Mutating a nanobody against a PemK-like protein

The target is a PemK-like protein from Candidatus Wolfebacteria, possibly a single domain of it: MSESAGTNTLGHLTKGNVIFWSGFEFYETGEKKDSLFLILTDVQNNCVLAIRATTKTEYFEKPSKIVKEFLLIQKGEEVVLPRKCVIDLNRIRELSVKKLKESWGKEIKKAGSVSDKTIHAIDKLVNSSKTIRRDWMRWILNSA

The starting nanobody, numbered sequentially along its chain: EVQLVESGGGLVQAGGSLRLSCVASGIAVSDALLAWYRQPPGNERDWVATIYGGLTDYADSVKGRFTVSRDNAKNTLYLQMNSLEPEDTATYYCWDVMGDIWGQGTLVTVSS

Here is the predicted structure of the unmutated complex.
Amino acid sequence: MSESAGTNTLGHLTKGNVIFWSGFEFYETGEKKDSLFLILTDVQNNCVLAIRATTKTEYFEKPSKIVKEFLLIQKGEEVVLPRKCVIDLNRIRELSVKKLKESWGKEIKKAGSVSDKTIHAIDKLVNSSKTIRRDWMRWILNSA
Amino acid sequence: EVQLVESGGGLVQAGGSLRLSCVASGIAVSDALLAWYRQPPGNERDWVATIYGGLTDYADSVKGRFTVSRDNAKNTLYLQMNSLEPEDTATYYCWDVMGDIWGQGTLVTVSS
């Protein structure tokens, strides 16, 4: 029974779920921000892939942008993403399930999930991506 | 200062119904990302449902039995719980997700 201990935590680390992370720390700057992360994959090798939803959307909306490996989500399109935001496929992160479990119920909690429409849109972008590692593409596309 | 106060918990027999309330102050429920969580005795808190605007999302274990709604004029979030089972016994909390503010909880006990 691979899911017996920590089943609720593992059930919340599946593709399409959104987690709230209080005080998420950016490695590069040390800045801490309360953040929403979209989980892109099921668990493999004690990890998941995820993307932080960013509300800094102006750069992505410029007509001259050459690479369009992102999904813009308008306010009201997703229950769990209340503000206009971007899911930037150039910012995929590999997150350790062990570390997520240590913070679960504290700094990290499930906030909900995105619609199948959004998952489908992400899968299309992943499948056509020129920049995502091929093993990550396979992992994302084979996750349910 | 944001505050959330849950009420409406109590003892109910299996198959019964209860409606929980979460009265908010310091935020408008019409514009907040809000969730219901529950904590069974001796267990971790678990996600029940999320509401924002006119959209809702539910845990599989409660779909079809629980309904989240709100009354913007009373600044109140509701959880209507039908077809209650003993496994629904828990303290129920409302949560302002982006503010990371919790209510104090209201106990629901479902007896067989």

All structures and binding effects here are model predictions, and experiments might show otherwise.

Problem: Binder Leu33 packs against target Val80 and Pro82, while binder Tyr52 rests on Val79 and Pro82 and hydrogen-bonds to the latter's backbone. Would leucine 33 to lysine with tyrosine 52 to threonine be a step backward?

Solution: Yes, predicted binding worsens sharply, with no reliable pose. Adding charge and removing a ring probably spoil the fit to this nonpolar target loop.

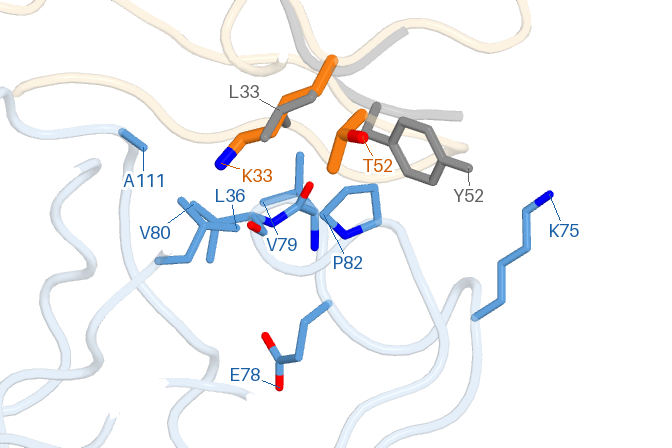
Leucine 33 to lysine and tyrosine 52 to threonine, overlaid on the earlier pose near target Val79, Val80 and Pro82, with old side chains gray, new ones orange and target residues blue. Dashes in these pictures mark polar contacts in a single prediction; only those that persist from model to model count as bonds in the text.

Problem: Binder Asp31 forms a salt bridge with target Lys75, and binder Trp95 packs against target Phe20 and Lys109. How does a mutant combining aspartate 31 to asparagine, tyrosine 52 to threonine and tryptophan 95 to tyrosine fare?

Solution: Far worse in the prediction, which finds no convincing complex. A charge disappears and two aromatic side chains shrink, so blame cannot be assigned.

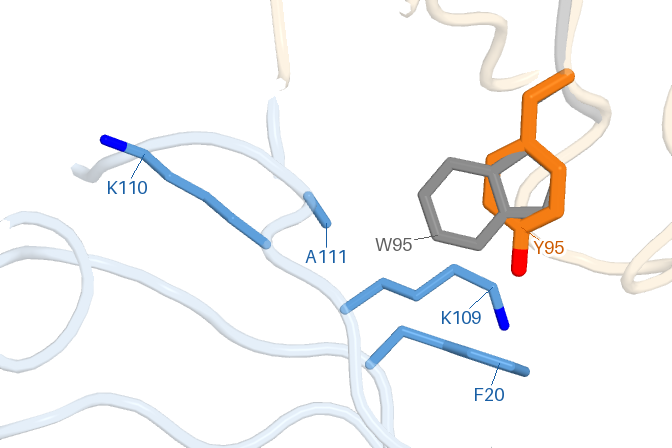
Tryptophan 95 to tyrosine, overlaid on the earlier pose beside target Phe20 and Lys109.

Problem: Binder Thr56 grazes target Val79, and binder Met98 lies against target Phe20 and Leu36. Would you expect tyrosine 52 to lysine, threonine 56 to serine and methionine 98 to arginine to destabilise the complex?

Solution: Yes, it is predicted to be greatly destabilised, its arrangement uncertain. Two new positive charges may be unwelcome near the target's lysines and arginine.

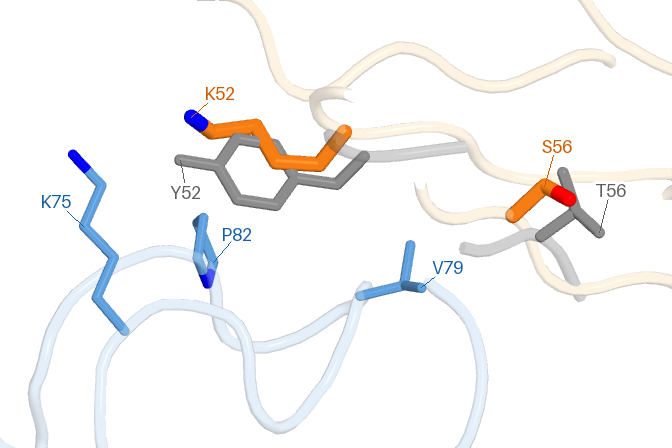
Tyrosine 52 to lysine and threonine 56 to serine, with target Lys75, Val79 and Pro82.

Problem: Binder Ile51 only brushes target Val79, whereas binder Asp100 packs against target Phe20 and pairs with Lys109. Do leucine 33 to alanine, isoleucine 51 to glutamate and aspartate 100 to leucine favour binding or disfavour it?

Solution: They strongly disfavour predicted binding, leaving no trustworthy pose. Reduced packing, a lost salt bridge or a charge at a normally inward-facing position could each contribute.

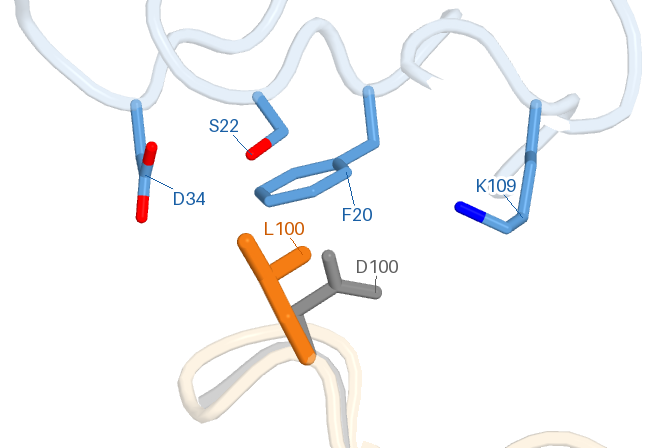
Aspartate 100 to leucine, overlaid on the earlier pose near target Phe20 and Lys109.

Problem: Binder Leu55, in CDR2 with Tyr52, packs against target Glu78 and Val79. After tyrosine 52 to phenylalanine and leucine 55 to tryptophan, does the nanobody hold on as well?

Solution: No, its modelled hold is much weaker, with no settled placement. Tryptophan may crowd the target loop, though this mutant cannot separate the two mutations.

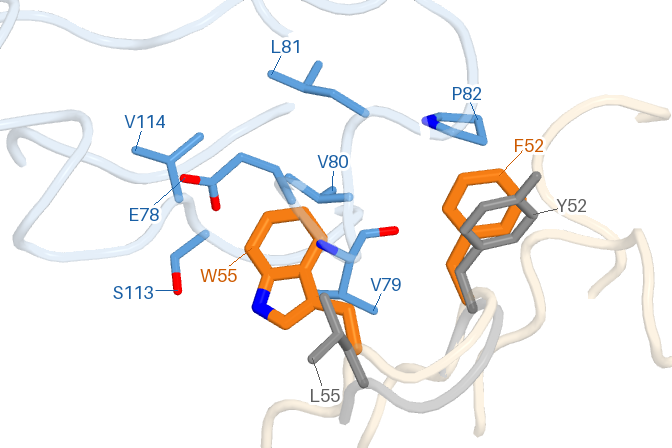
Leucine 55 to tryptophan and tyrosine 52 to phenylalanine, overlaid on the earlier pose near target Glu78, Val79 and Pro82.

Problem: Binder Asp100, in CDR3, touches target Phe20 and Lys109. Would aspartate 100 to glycine alone be a step backward?

Solution: Yes, a large predicted one, yielding no dependable complex. Glycine removes the side chain and loosens the backbone, and either could unsettle CDR3.

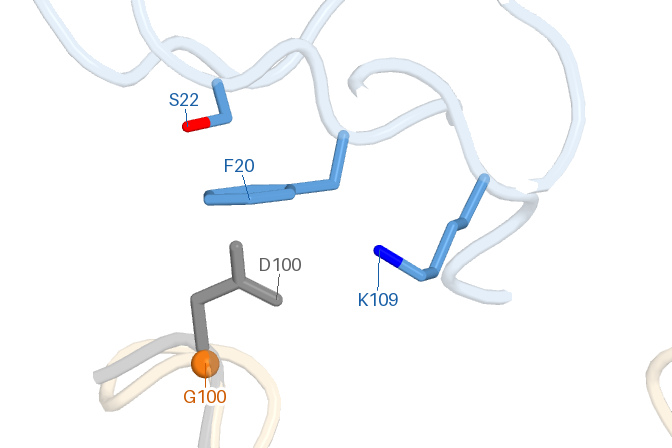
Aspartate 100 to glycine, with target Phe20, Ser22 and Lys109.

Problem: Binder Asp57 hydrogen-bonds to both the backbone and side chain of target Ser113. How does tyrosine 52 to tryptophan with leucine 55 to lysine and aspartate 57 to histidine compare with the best design so far?

Solution: It is predicted to fare much worse, and its pose is unresolved. A bulkier ring at 52 or disrupted bonds to Ser113 might explain this.

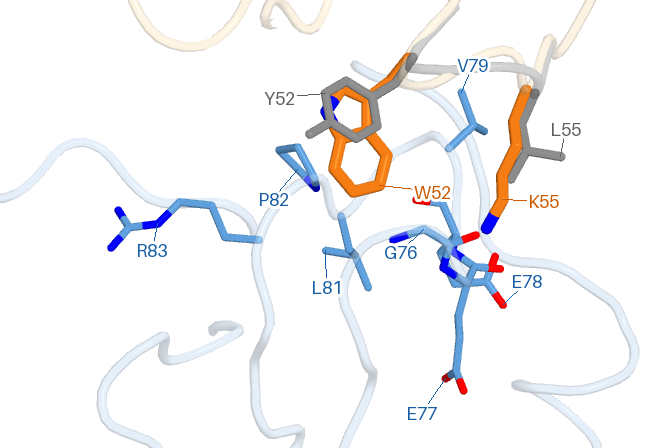
Tyrosine 52 to tryptophan and leucine 55 to lysine, overlaid on the earlier pose near target Glu78, Val79 and Pro82.

Problem: Binder Leu55 contacts target Glu78 and Val79, and binder Met98 contacts target Phe20 and Leu36. Would you expect leucine 55 to lysine with methionine 98 to glutamate to destabilise the complex?

Solution: No, it is predicted to be stabilised, and this mutant becomes the best design so far. Lys55 still packs against Val79, while Glu98 trades nonpolar contacts for a salt bridge with target Arg83. Binder Asp31 also gains a salt bridge and a backbone hydrogen bond to Arg83, although binder Tyr52 loses its bond to target Pro82. Surrounding the arginine with acids plausibly helps, but neither mutation is tested alone.

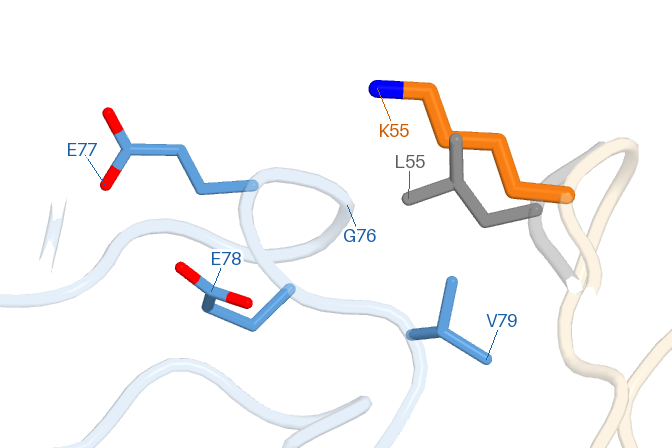
Leucine 55 to lysine, with target Gly76, Glu77, Glu78 and Val79.

Problem: Binder Thr50 hydrogen-bonds to the backbone of target Ala111. Does threonine 50 to lysine favour binding or disfavour it?

Solution: It heavily disfavours computed binding, and no credible pose emerges. A long, charged side chain probably cannot fit where a short hydroxyl meets the target strand.

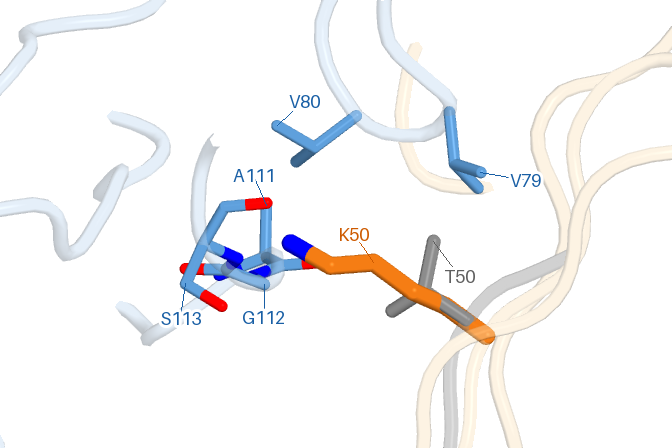
Threonine 50 to lysine, overlaid on the earlier pose near target Ala111, Gly112 and Ser113.

Problem: Binder Tyr52 still packs against target Val79 and Pro82, and now hydrogen-bonds to Arg83. With tyrosine 52 to phenylalanine alone, does the nanobody hold on as well?

Solution: Yes, and better, according to the prediction, so the mutation is kept. Phe52 preserves the packing, and binder Lys55 gains a hydrogen bond to the backbone of target Gly76. The ring seems to matter more than the hydroxyl. This casts suspicion on the earlier tryptophan at 55, though the surrounding sequence differed.

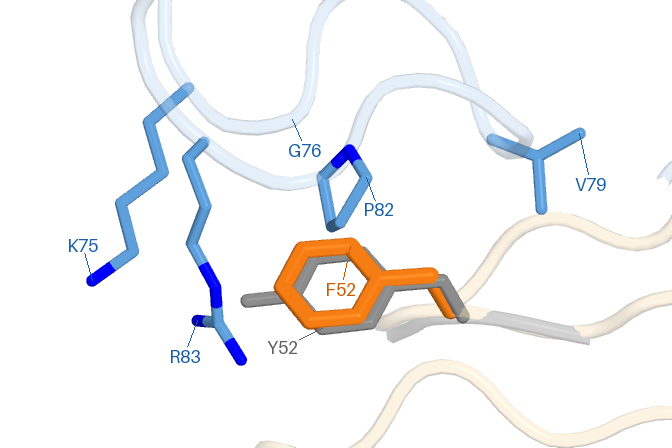
Tyrosine 52 to phenylalanine, with target Val79, Pro82 and Arg83.

Problem: Binder Asp31 and Glu98 both pair with target Arg83, and binder Phe52 covers target Val79 and Pro82. Would aspartate 31 to arginine, phenylalanine 52 to leucine and glutamate 98 to tyrosine be a step backward?

Solution: Yes, predicted binding falls steeply, without a clear pose. Arg83 loses both acidic partners and would face another arginine, a plausible cause alongside the missing ring.

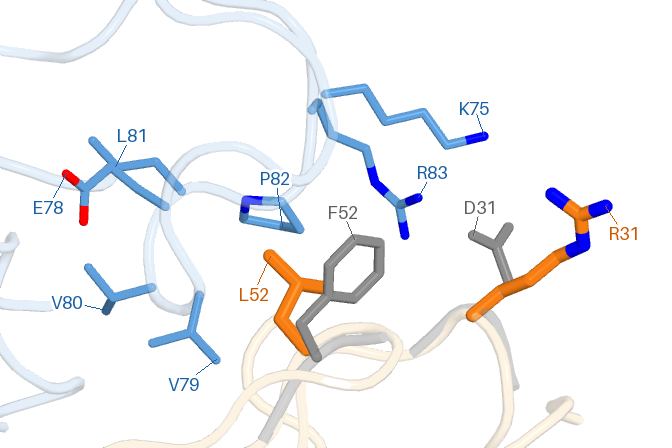
Phenylalanine 52 to leucine and aspartate 31 to arginine, overlaid on the earlier pose near target Lys75, Pro82 and Arg83.

Problem: Binder Glu98 and Asp100 form salt bridges with target Arg83 and Lys109, respectively. How does glutamate 98 to aspartate with aspartate 100 to glycine fare against the best design so far?

Solution: Far worse, as modelled, with no reliable docking. Glycine at 100 was damaging alone, so we learn little about the shorter acid at 98.

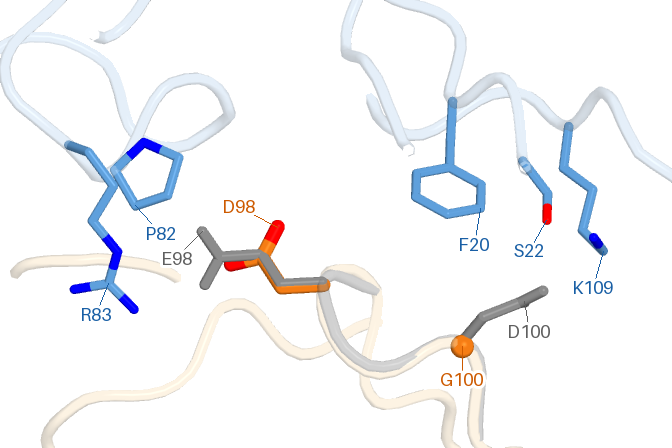
Glutamate 98 to aspartate and aspartate 100 to glycine, overlaid on the earlier pose near target Phe20, Arg83 and Lys109.

Problem: Binder Val97 packs against target Phe20, and binder Phe52 against target Val79 and Pro82. Would you expect phenylalanine 52 to tryptophan with valine 97 to tyrosine to destabilise the complex?

Solution: Yes, severe destabilisation is predicted, and the pose is in doubt. Both side chains grow, and either may overfill its space.

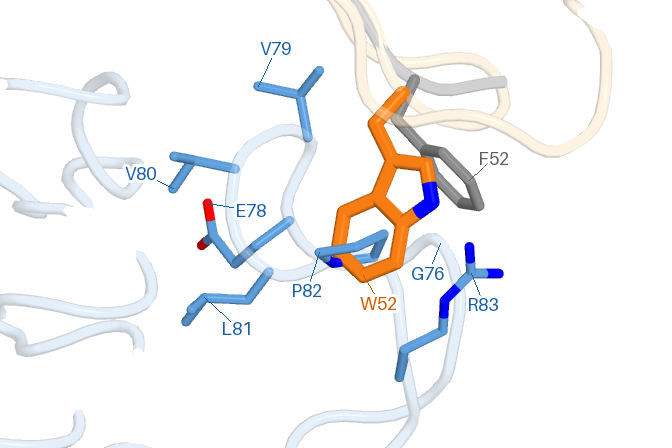
Phenylalanine 52 to tryptophan, overlaid on the earlier pose near target Val79 and Pro82.

Problem: Binder Leu33 and Phe52 share target Pro82, while binder Asp100 meets target Phe20 and Lys109. Do leucine 33 to alanine, phenylalanine 52 to leucine and aspartate 100 to alanine favour binding or disfavour it?

Solution: They greatly disfavour it in the model, which gives no firm placement. Three smaller side chains probably leave too little contact.

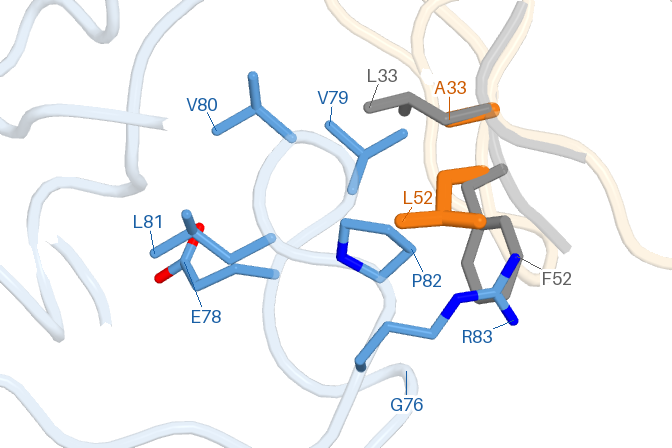
Phenylalanine 52 to leucine and leucine 33 to alanine, overlaid on the earlier pose near target Val79, Val80 and Pro82.

Problem: Binder Val97 sits against the ring of target Phe20. After valine 97 to phenylalanine, does the nanobody hold on as well?

Solution: No, the predicted hold is far poorer, and no convincing pose remains. This lone mutation suggests that an aromatic ring is too bulky here.

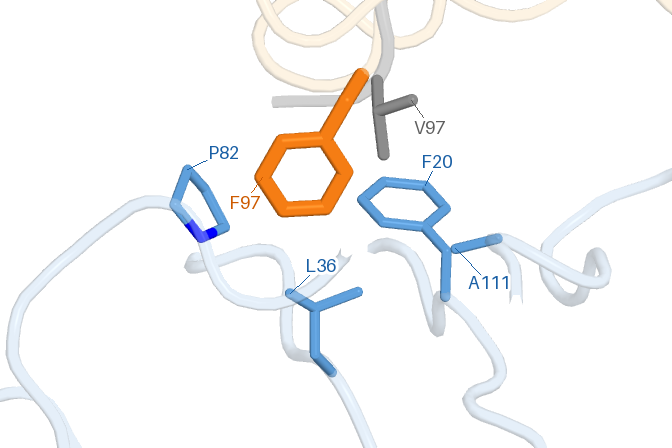
Valine 97 to phenylalanine, with target Phe20, Leu36, Pro82 and Ala111.

Problem: Binder Ile51 skims target Val79, binder Val97 and Asp100 touch target Phe20, and Asp100 pairs with target Lys109. Would isoleucine 51 to valine, valine 97 to isoleucine and aspartate 100 to asparagine be a step backward?

Solution: No, a predicted step forward, and all three are kept. Val51 still skims Val79, Ile97 reaches target Ala111 as well as Phe20, and Asn100 stays against Phe20 without the salt bridge. Elsewhere, binder Asp46 and Lys55 lose hydrogen bonds to target His12 and Gly76, and binder Trp47 loses packing against Ala111. Isoleucine may fill its space more snugly, but the contacts do not fully explain the gain.

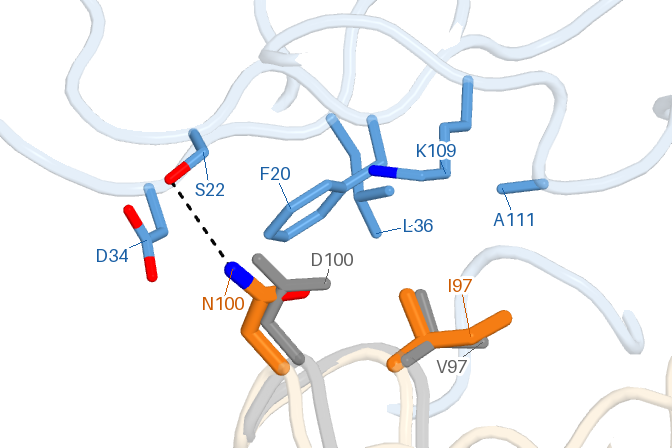
Aspartate 100 to asparagine and valine 97 to isoleucine, with target Phe20, Lys109 and Ala111.

Problem: Binder Asn100 rests against target Phe20. How does asparagine 100 to lysine fare against the best design so far?

Solution: It is predicted to fare much worse. Lys100 keeps the Phe20 contact, hydrogen-bonds to target Ser22, and packs and forms a salt bridge with Asp34, while binder Trp47 regains target Ala111. Yet binder Asp31 loses its salt bridges to target Lys75 and Arg83 and its backbone bond to Arg83. The local gains may shift the nanobody away from more valuable contacts.

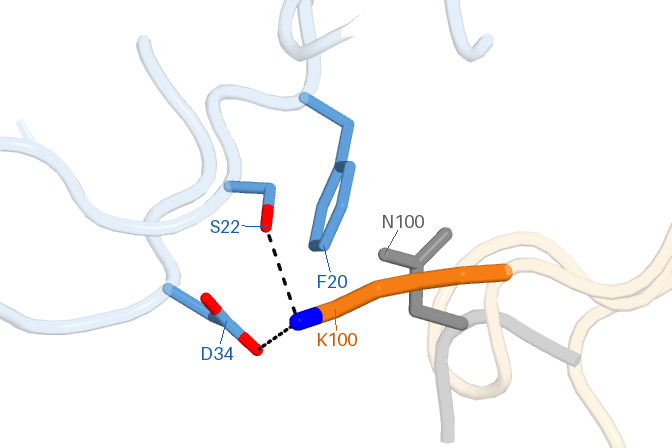
Asparagine 100 to lysine, with target Phe20, Ser22 and Asp34.

The best design overall carries Val51, Phe52, Lys55, Ile97, Glu98 and Asn100, and is predicted to bind far better than the start, with a confidently modelled interface: EVQLVESGGGLVQAGGSLRLSCVASGIAVSDALLAWYRQPPGNERDWVATVFGGKTDYADSVKGRFTVSRDNAKNTLYLQMNSLEPEDTATYYCWDIEGNIWGQGTLVTVSS

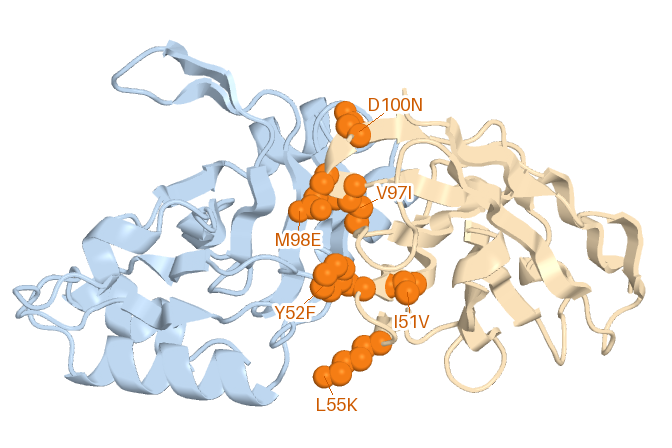
The final complex, with the target pale blue, the binder pale orange and side chains that differ from the start as orange spheres.

What does this target want from a binder? The predictions favour nonpolar cover for target Val79, Val80 and Pro82, supplied by binder Leu33 and Phe52, with Lys55 alongside. They favour acids at binder 31 and 98 facing target Arg83, with Asp31 also reaching Lys75. Around target Phe20 they favour binder Trp95, a branched aliphatic residue at 97 and a compact polar one at 100, which need not be charged. The preferred design also keeps binder Tyr37, Thr50 and Asp57 hydrogen-bonded to the target backbone at Lys110, Ala111 and Ser113, with binder Trp47 and Trp102 packed along that stretch.

The clearest things to avoid, on these predictions, are lysine at binder 50, phenylalanine at 97, and glycine or lysine at 100. Shrinking Leu33 or replacing the six-membered ring at 52 also looks unpromising, though those changes appear only alongside other mutations.